# Reading a nanobody interface on Devosia flavodoxin

The target is a flavodoxin from Devosia, or possibly one domain of it: MATLVLFYSATGNTRKAATALAGALGAELCEITCSAYAKGFWGPFRKAYDVLAGRNPPVEIPEMADQVWEMIVLGSPVWGARPAPPIRSYLQRDGRHYARLAMFVTASGTSPKYPPGRAIEEMMILSRLPPQHTCIFTEAQINGPDFTAAITACADKMQPGL

The starting binder is a nanobody (VHH) of 118 residues: QVQLVETGGGLVQPGGSLKLSCAASGSLSSNNRMGWYRQAPGKQRELVATMYRGRAYISEDSVKGRFTISRDNAKNTVYLQMNSLKPEDTAVYYCNALDFSPSPQEYWGQGTQVTVSS

Backbone model:
């Protein structure tokens, strides 16, 4: 199946999970970037403001993401129980050159105050196309001995029905 | 070679209804997504609705409960029922198909004009 793992990553945890998931799925891999967040002293403050104010920054998305895909697997870090603003920017685009959408998020942990499942819920609402499968990876899973098992379990859920 | 042919466009008064049809000819595989886009004068083309393996997606911004997509898989034909039409629905409506076998391909129709005007 023609599958793309498309993701945004700030600190590398999401990139590590996306790379492993693409390998397990036999998928292509593509990173969304946001140069506004990479610039200088004010980048971290811009991130915080965009999260709190619900702002959607301009993003750089490689042309490969605009090719025709049967499935896109969309990955985001969780910031304050929300998807990263660059992923919200992607989901607001109207060109849908894919038929299926799966999702994963990466989070520092799980807490009652900022549950990572809320980020998935927001991504589902913004996509207006219910995802077939969702996964949550914690930082402990990404950096611990259970990483391969967590990735394999997620990839198995995302395999298409023939 | 797959060809998409739209029919059903035309001039209609505000509040009226139209049903668009798009028939796919040629070698469209059973693993495909069909749908509708529209482009109003001076605006970017926007997605209206899609159908993939019996699952419909309808743009909330463009339809607000007024448009319905349906499909006859035996005829490789997709329909867009448009009710309670408004002047802002005036656009060229394009049929689109994504065919995933044996390799991903995208097809576009020539478009059909929908005009909502007194």

The site is made mostly of target loops: Val68 to Glu70, Gly95 to Ala99, and Arg128 to Pro130. Arg100, on a strand, and residues near both ends of the chain complete it. The nanobody meets this surface with all three CDR loops and part of its framework. Numbering runs sequentially along each chain rather than following an antibody scheme.

Every structure and binding outcome here comes from computation, and nothing has been measured. Each variant carries one substitution and is compared with the baseline, the best design up to that point.

## The flanks of the site: CDR2 and CDR3

How does lysine in place of the binder's Ser59 affect the bound state?

The bound state is predicted to be destabilised. Ser59, in CDR2, only grazes the target's Arg128, and the lysine variant cannot be placed on the target with confidence. A long, positive side chain beside an arginine may cause repulsion or crowding. Ser59 stays.

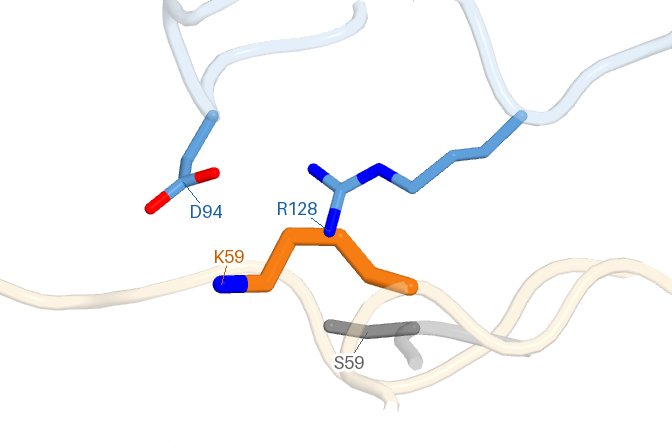
Lysine in place of Ser59, overlaid on the earlier pose near target Asp94 and Arg128, with the old side chain gray, the new one orange and target residues blue. Each close-up shows one of several predicted models, with close polar atoms joined by dashes; the text follows the consensus of the predictions, so the two can differ.

Does lysine in place of Glu106 make this binder stickier to the target?

No, it is predicted to be less sticky. Glu106, in CDR3, rests against the target's Val68 and hydrogen-bonds to its His97. With lysine, the binding arrangement becomes uncertain. Lysine reverses the charge and cannot accept a hydrogen bond, so it is probably a poor partner for that histidine. The baseline is unchanged.

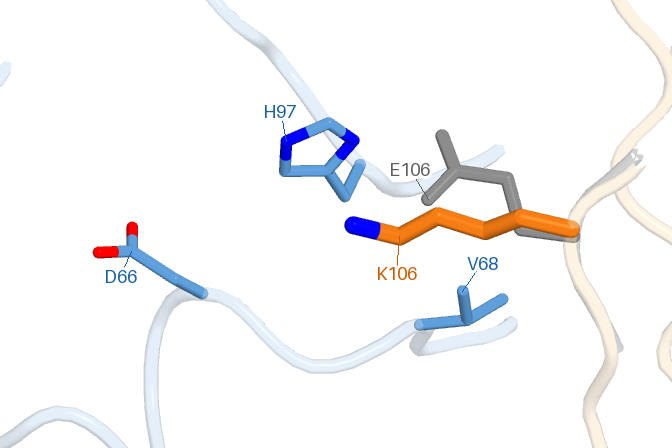
Lysine in place of Glu106, with target Asp66, Val68 and His97.

Does threonine in place of Arg55 help the binder bind?

Yes, predicted binding goes up. Arg55, in CDR2, only brushes the target's Pro130 and Gln132, and threonine makes no lasting contact at all, so the contacts do not explain the gain. One possibility is that shedding a flexible, positive side chain helps near a surface that has several arginines of its own. Thr55 is carried into the new baseline.

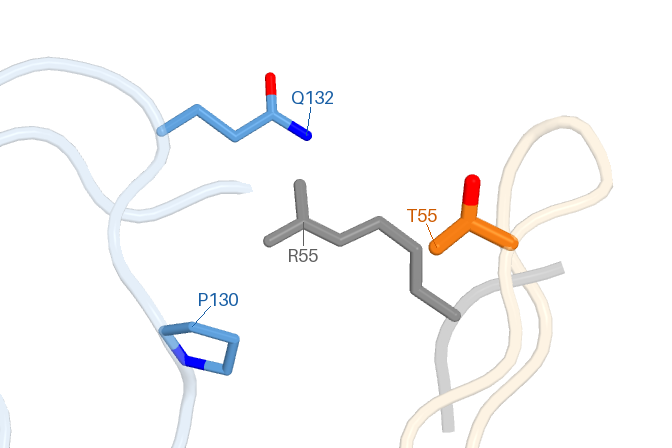
Threonine in place of Arg55, with target Pro130 and Gln132.

With Thr55 present, does lysine in place of Glu106 leave binding better or worse than the baseline?

Far worse, by prediction. In this baseline, Glu106's contact is its hydrogen bond to the target's His97, and the lysine variant again has no reliable placement. The change in CDR2 has not made this CDR3 position tolerant of lysine, and glutamate remains.

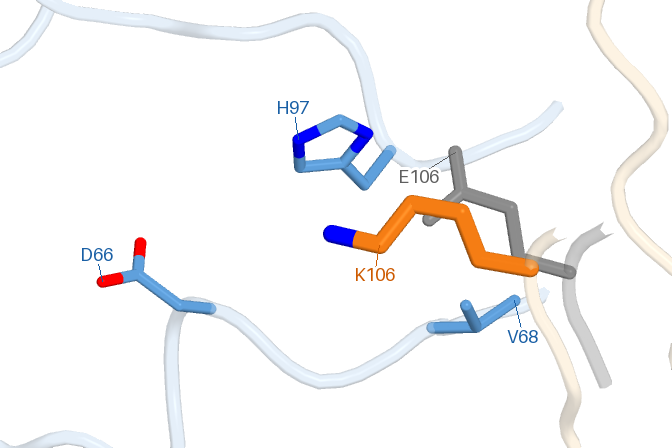
Lysine in place of Glu106 in the Thr55 design, with target Asp66, Val68 and His97.

What does valine in place of Glu106 do to the bound state?

It greatly destabilises the modelled complex, leaving no trustworthy pose. Valine is short and uncharged, and its side chain cannot hydrogen-bond to the target's His97. An added positive charge therefore cannot be the whole explanation at this position. What valine and lysine both lack is the carboxylate, which suggests that this group is what matters. Glu106 is kept.

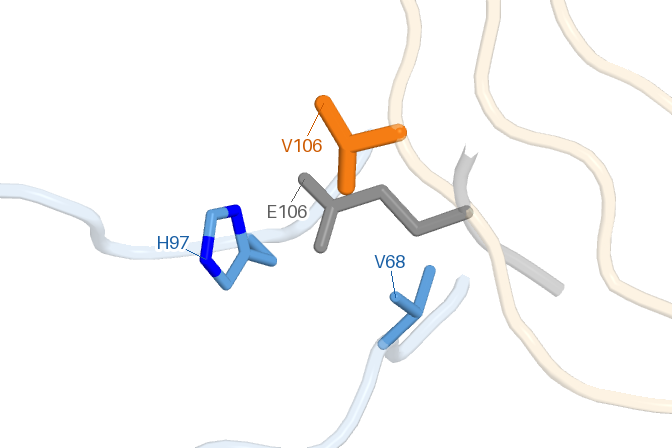
Valine in place of Glu106, with target Val68 and His97.

## The centre of the site: around target Glu70 and Tyr98

Is the binder stickier with arginine in place of Tyr52?

No, it is expected to be much less sticky. Tyr52, in CDR2, hydrogen-bonds to the target's Glu70 while lying against its Ala99 and Arg100. The arginine variant finds no dependable binding position. Although arginine could in principle pair with Glu70, it gives up the aromatic ring and would bring positive charge close to Arg100. Tyrosine stays.

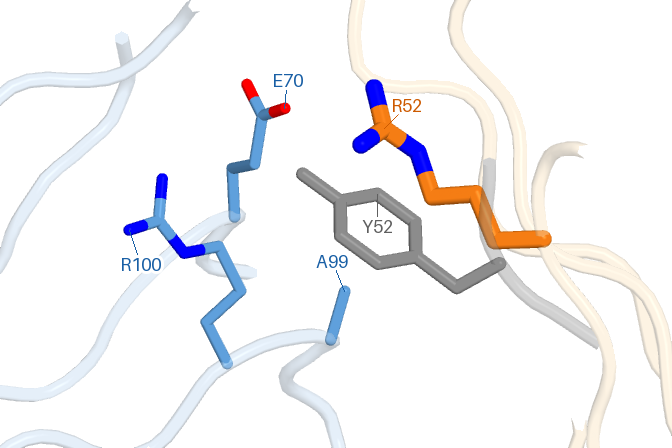
Arginine in place of Tyr52, overlaid on the earlier pose with target Glu70, Ala99 and Arg100.

Does phenylalanine in place of Arg33 improve binding?

No, computed binding is far worse. Arg33, in CDR1, hydrogen-bonds to the backbone of the target's Arg96 and Tyr98 and leans on Ala99. With phenylalanine, it is unclear how the binder would sit. Arginine can donate hydrogen bonds to several backbone carbonyls at once, whereas a phenyl ring would probably cover them and leave them unpaired. Arg33 is retained.

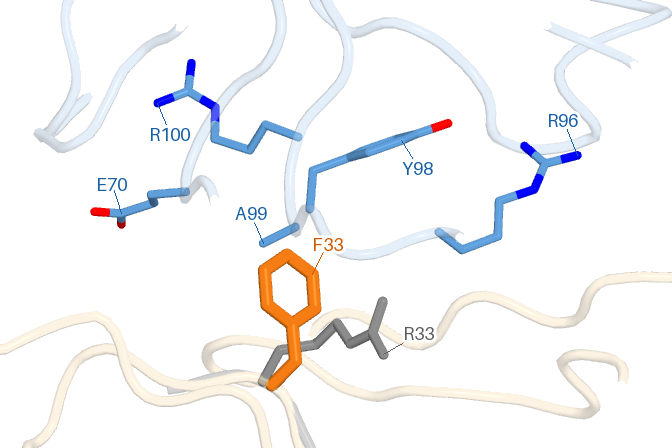
Phenylalanine in place of Arg33, overlaid on the earlier pose with target Glu70, Arg96, Tyr98, Ala99 and Arg100.

Is binding better or worse than the baseline with phenylalanine in place of Leu98?

Much worse, as modelled. The binder's Leu98, in CDR3, nestles among the target's Val68, His97 and Tyr98. The phenylalanine variant yields no convincing complex. Both side chains are hydrophobic, so the likely difficulty is shape: a broad, rigid ring may not fit the space that a branched leucine fills. The baseline keeps leucine.

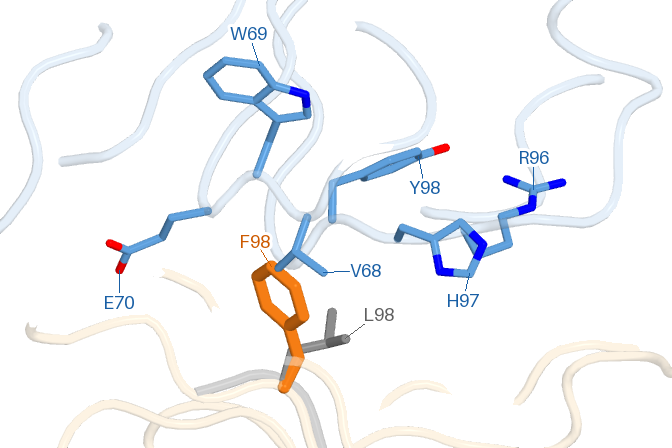
Phenylalanine in place of Leu98, overlaid on the earlier pose with target Val68 to Glu70 and Arg96 to Tyr98.

How would you characterise the effect of tyrosine in place of Leu98?

The bound state is predicted to be strongly destabilised, and again no pose is reliable. Tyrosine brings the same ring plus a hydroxyl to the space between the target's Val68, His97 and Tyr98. The chance of an extra hydrogen bond evidently does not compensate, which fits the idea of limited room. Leu98 stays.

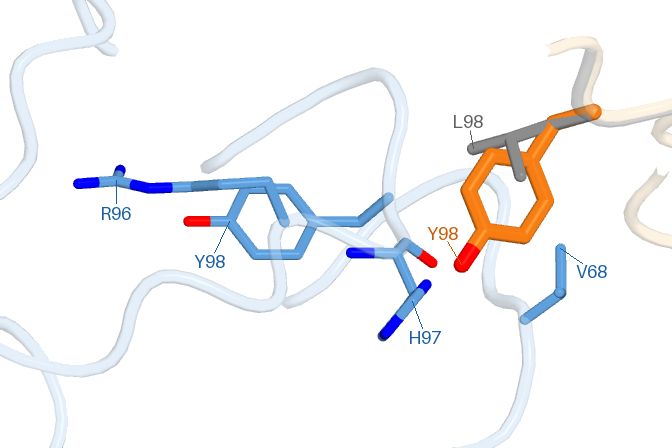
Tyrosine in place of Leu98, overlaid on the earlier pose with target Val68, Arg96, His97 and Tyr98.

Does phenylalanine in place of Tyr52 make the binder stickier?

No, the prediction is that it becomes far less sticky, with no well-defined pose. Phenylalanine keeps the ring that lies on the target's Ala99 and Arg100 and lacks only the hydroxyl that bonds to Glu70. This small difference points to the hydrogen bond as important. Taken with the arginine variant, it suggests that the position needs a donor held in just the geometry tyrosine provides. Tyr52 remains.

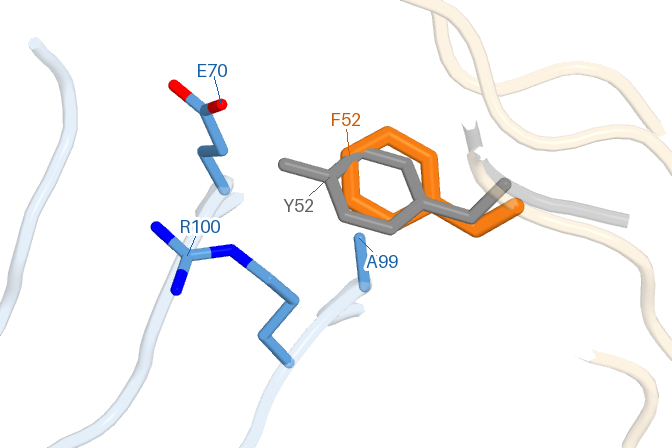
Phenylalanine in place of Tyr52, with target Glu70, Ala99 and Arg100.

Does the binder bind better with methionine in place of Phe100?

No, predicted binding falls sharply. The binder's Phe100, in CDR3, lies against the target's Val68, Trp69, Glu70 and Ala99, bridging two loops. The methionine variant cannot be positioned with any certainty. Methionine is hydrophobic too, but its thin, flexible chain probably cannot cover this patch as a flat ring does. Phe100 is kept.

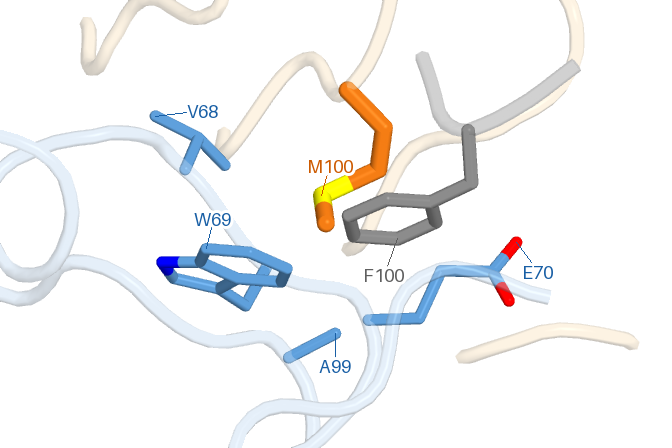
Methionine in place of Phe100, with target Val68, Trp69, Glu70 and Ala99.

## Along the target loops: His97 and Arg128 to Pro130

Does arginine in place of Glu106 leave binding better or worse than the baseline?

Far worse in the prediction, with the placement of the binder left in doubt. Arginine is rich in hydrogen-bond donors, but it cannot stand in for glutamate as an acceptor. The result is consistent with the target's His97 favouring an acceptor or a negative charge beside it. Glutamate stays.

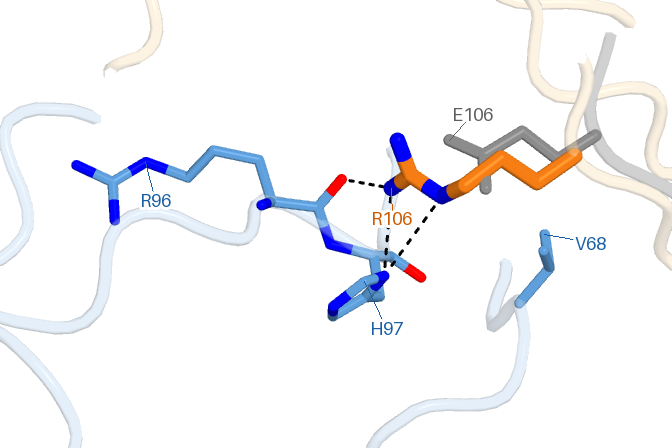
Arginine in place of Glu106, with target Val68, Arg96 and His97.

What is the impact of aspartate in place of Tyr57 on the bound state?

The modelled bound state is stabilised. In the baseline, Tyr57 of CDR2 hydrogen-bonds to the backbone of the target's Arg128 and Leu129 and lies along Arg128 to Pro130. Aspartate gives all this up and forms a salt bridge with the target's Arg96. Elsewhere, the binder's framework Tyr37 comes to rest on the target's Gly95.

The charge pair may help, and losing a bulky ring may also let the binder settle differently. A well-connected side chain is not necessarily the best one for its position. Asp57 joins Thr55 in the baseline.

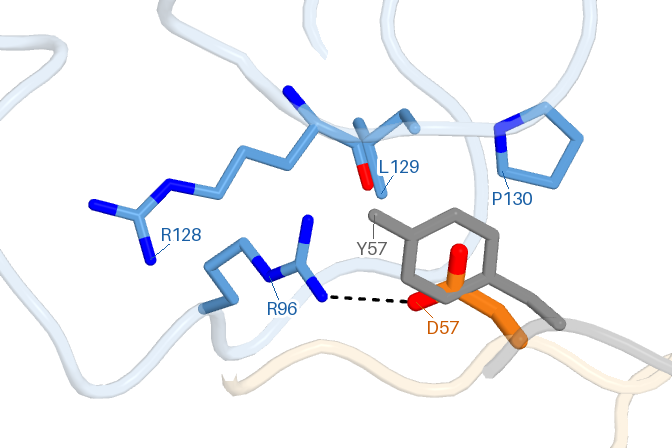
Aspartate in place of Tyr57, with target Arg96, Arg128, Leu129 and Pro130.

With Asp57 present, does arginine in place of Glu106 make the binder stickier?

No, it is computed to be much less sticky. Glu106 still hydrogen-bonds to the target's His97 in this baseline, and the arginine variant again lacks a credible pose. The gain in CDR2 does not appear to relieve the need for this CDR3 contact, so Glu106 is retained.

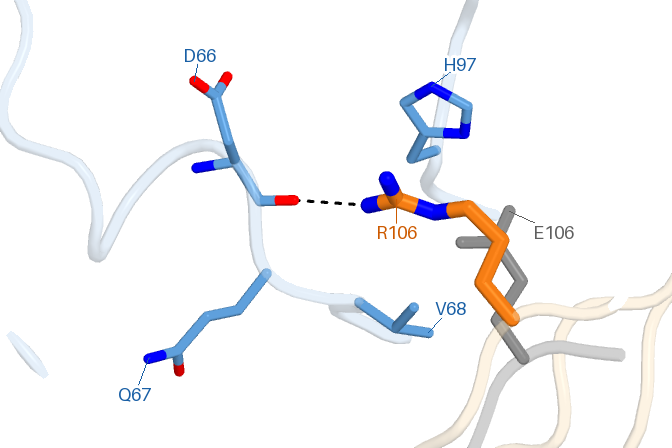
Arginine in place of Glu106 in the Asp57 design, with target Asp66, Gln67, Val68 and His97.

Does glutamine in place of Asp57 improve binding?

Yes, binding is predicted to improve. The salt bridge to the target's Arg96 disappears, as does the packing of the binder's Tyr37 on Gly95. The longer, neutral glutamine lies against the target's Leu129 and Pro130 instead.

Negative charge is therefore not required here. Aspartate and glutamine both outperform tyrosine, which suggests that a smaller polar side chain suits this edge, with glutamine perhaps gaining from its extra reach. The baseline now carries Thr55 and Gln57.

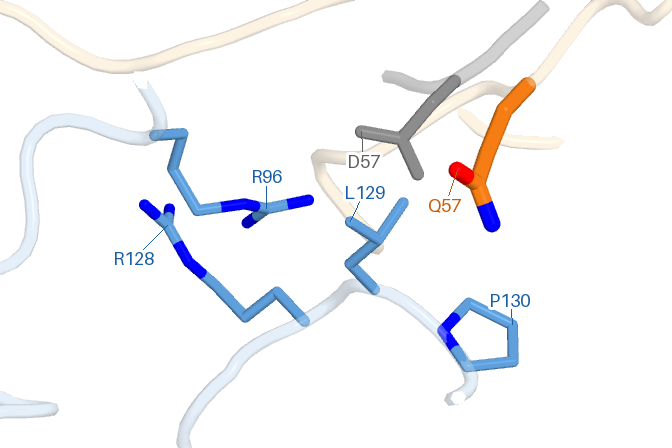
Glutamine in place of Asp57, with target Arg96, Arg128, Leu129 and Pro130.

## CDR3 against the target's Val68 loop

Is binding better or worse than the baseline with arginine in place of Leu98?

It is expected to be much worse. Leu98 still sits among the target's Val68, His97 and Tyr98, and the arginine variant has no clear way of binding. Like the two aromatic replacements, arginine is larger than leucine, and it would also put a charge into a largely nonpolar contact. Leucine stays.

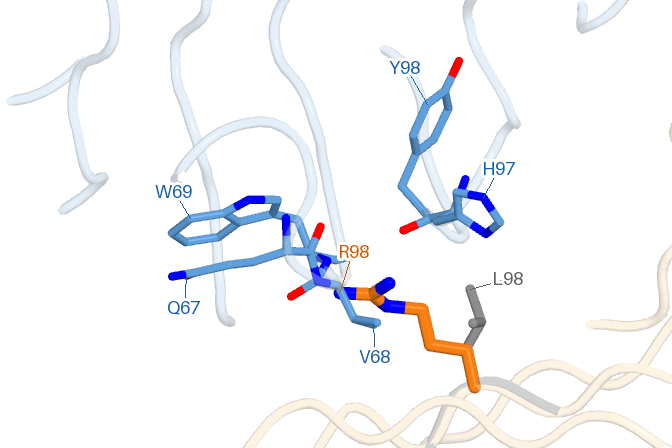
Arginine in place of Leu98, overlaid on the earlier pose with target Gln67, Val68, Trp69, His97 and Tyr98.

How does glutamine in place of Phe100 affect the bound state?

The predicted complex is greatly destabilised, and its geometry is uncertain. Glutamine offers a polar amide where phenylalanine spreads across the target's Val68, Trp69, Glu70 and Ala99. Since nonpolar methionine also fares badly, the shared cause is probably the missing ring. Phe100 remains.

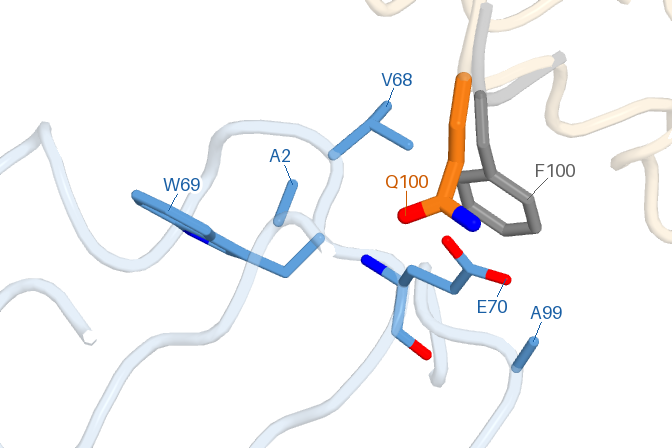
Glutamine in place of Phe100, overlaid on the earlier pose with target Ala2, Val68, Trp69, Glu70 and Ala99.

## The whole interface

The best design overall has threonine in place of Arg55 and glutamine in place of Tyr57: QVQLVETGGGLVQPGGSLKLSCAASGSLSSNNRMGWYRQAPGKQRELVATMYRGTAQISEDSVKGRFTISRDNAKNTVYLQMNSLKPEDTAVYYCNALDFSPSPQEYWGQGTQVTVSS

It is predicted to bind far better than the starting design, although its modelled interface is only moderately certain. The central contacts persist, and several unchanged binder residues take on new roles. Tyr37 hydrogen-bonds to the backbone of the target's Gly95 and Arg96, Trp108 rests on His97, and Arg53 reaches the backbone of Gly161. Glu46 and Glu60 form salt bridges with the target's Arg128, which initially pairs with Asp61. These shifts cannot be assigned to either substitution alone.

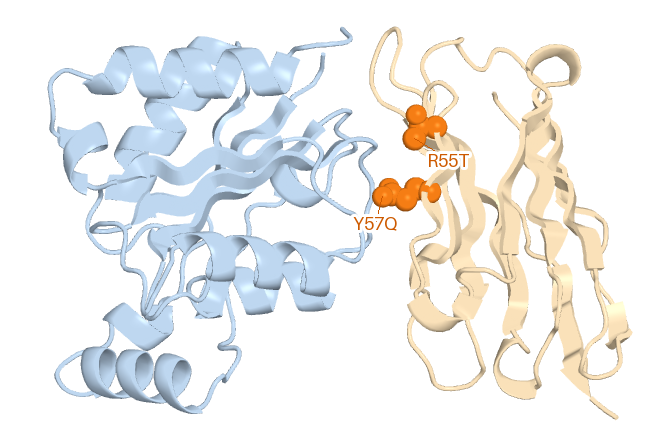
The final complex, with the target pale blue, the binder pale orange and the side chains that differ from the start as orange spheres.

## What this target wants from a binder

The predictions favour keeping three polar anchors on the binder: Arg33 for the backbone of the target's Arg96 and Tyr98, Tyr52 with its hydroxyl for Glu70, and Glu106 for His97. Between them, they favour closely fitted packing from CDR3, with a compact leucine at position 98 and an aromatic phenylalanine at 100. The binder's Asn31 and Arg53 also engage the target's Glu70, though neither is varied here.

The predicted gains lie at the edge of CDR2, with a small threonine at position 55 and a glutamine at 57 against the target's Leu129 and Pro130. The predictions disfavour lysine at 59 beside the target's Arg128, loss of the carboxylate at 106, larger side chains at 98 and removal of the ring at 100. They also disfavour stripping hydrogen-bond donors from positions 33 and 52, or exchanging Tyr52 for arginine. At the centre of this site, even conservative substitutions are predicted to be costly.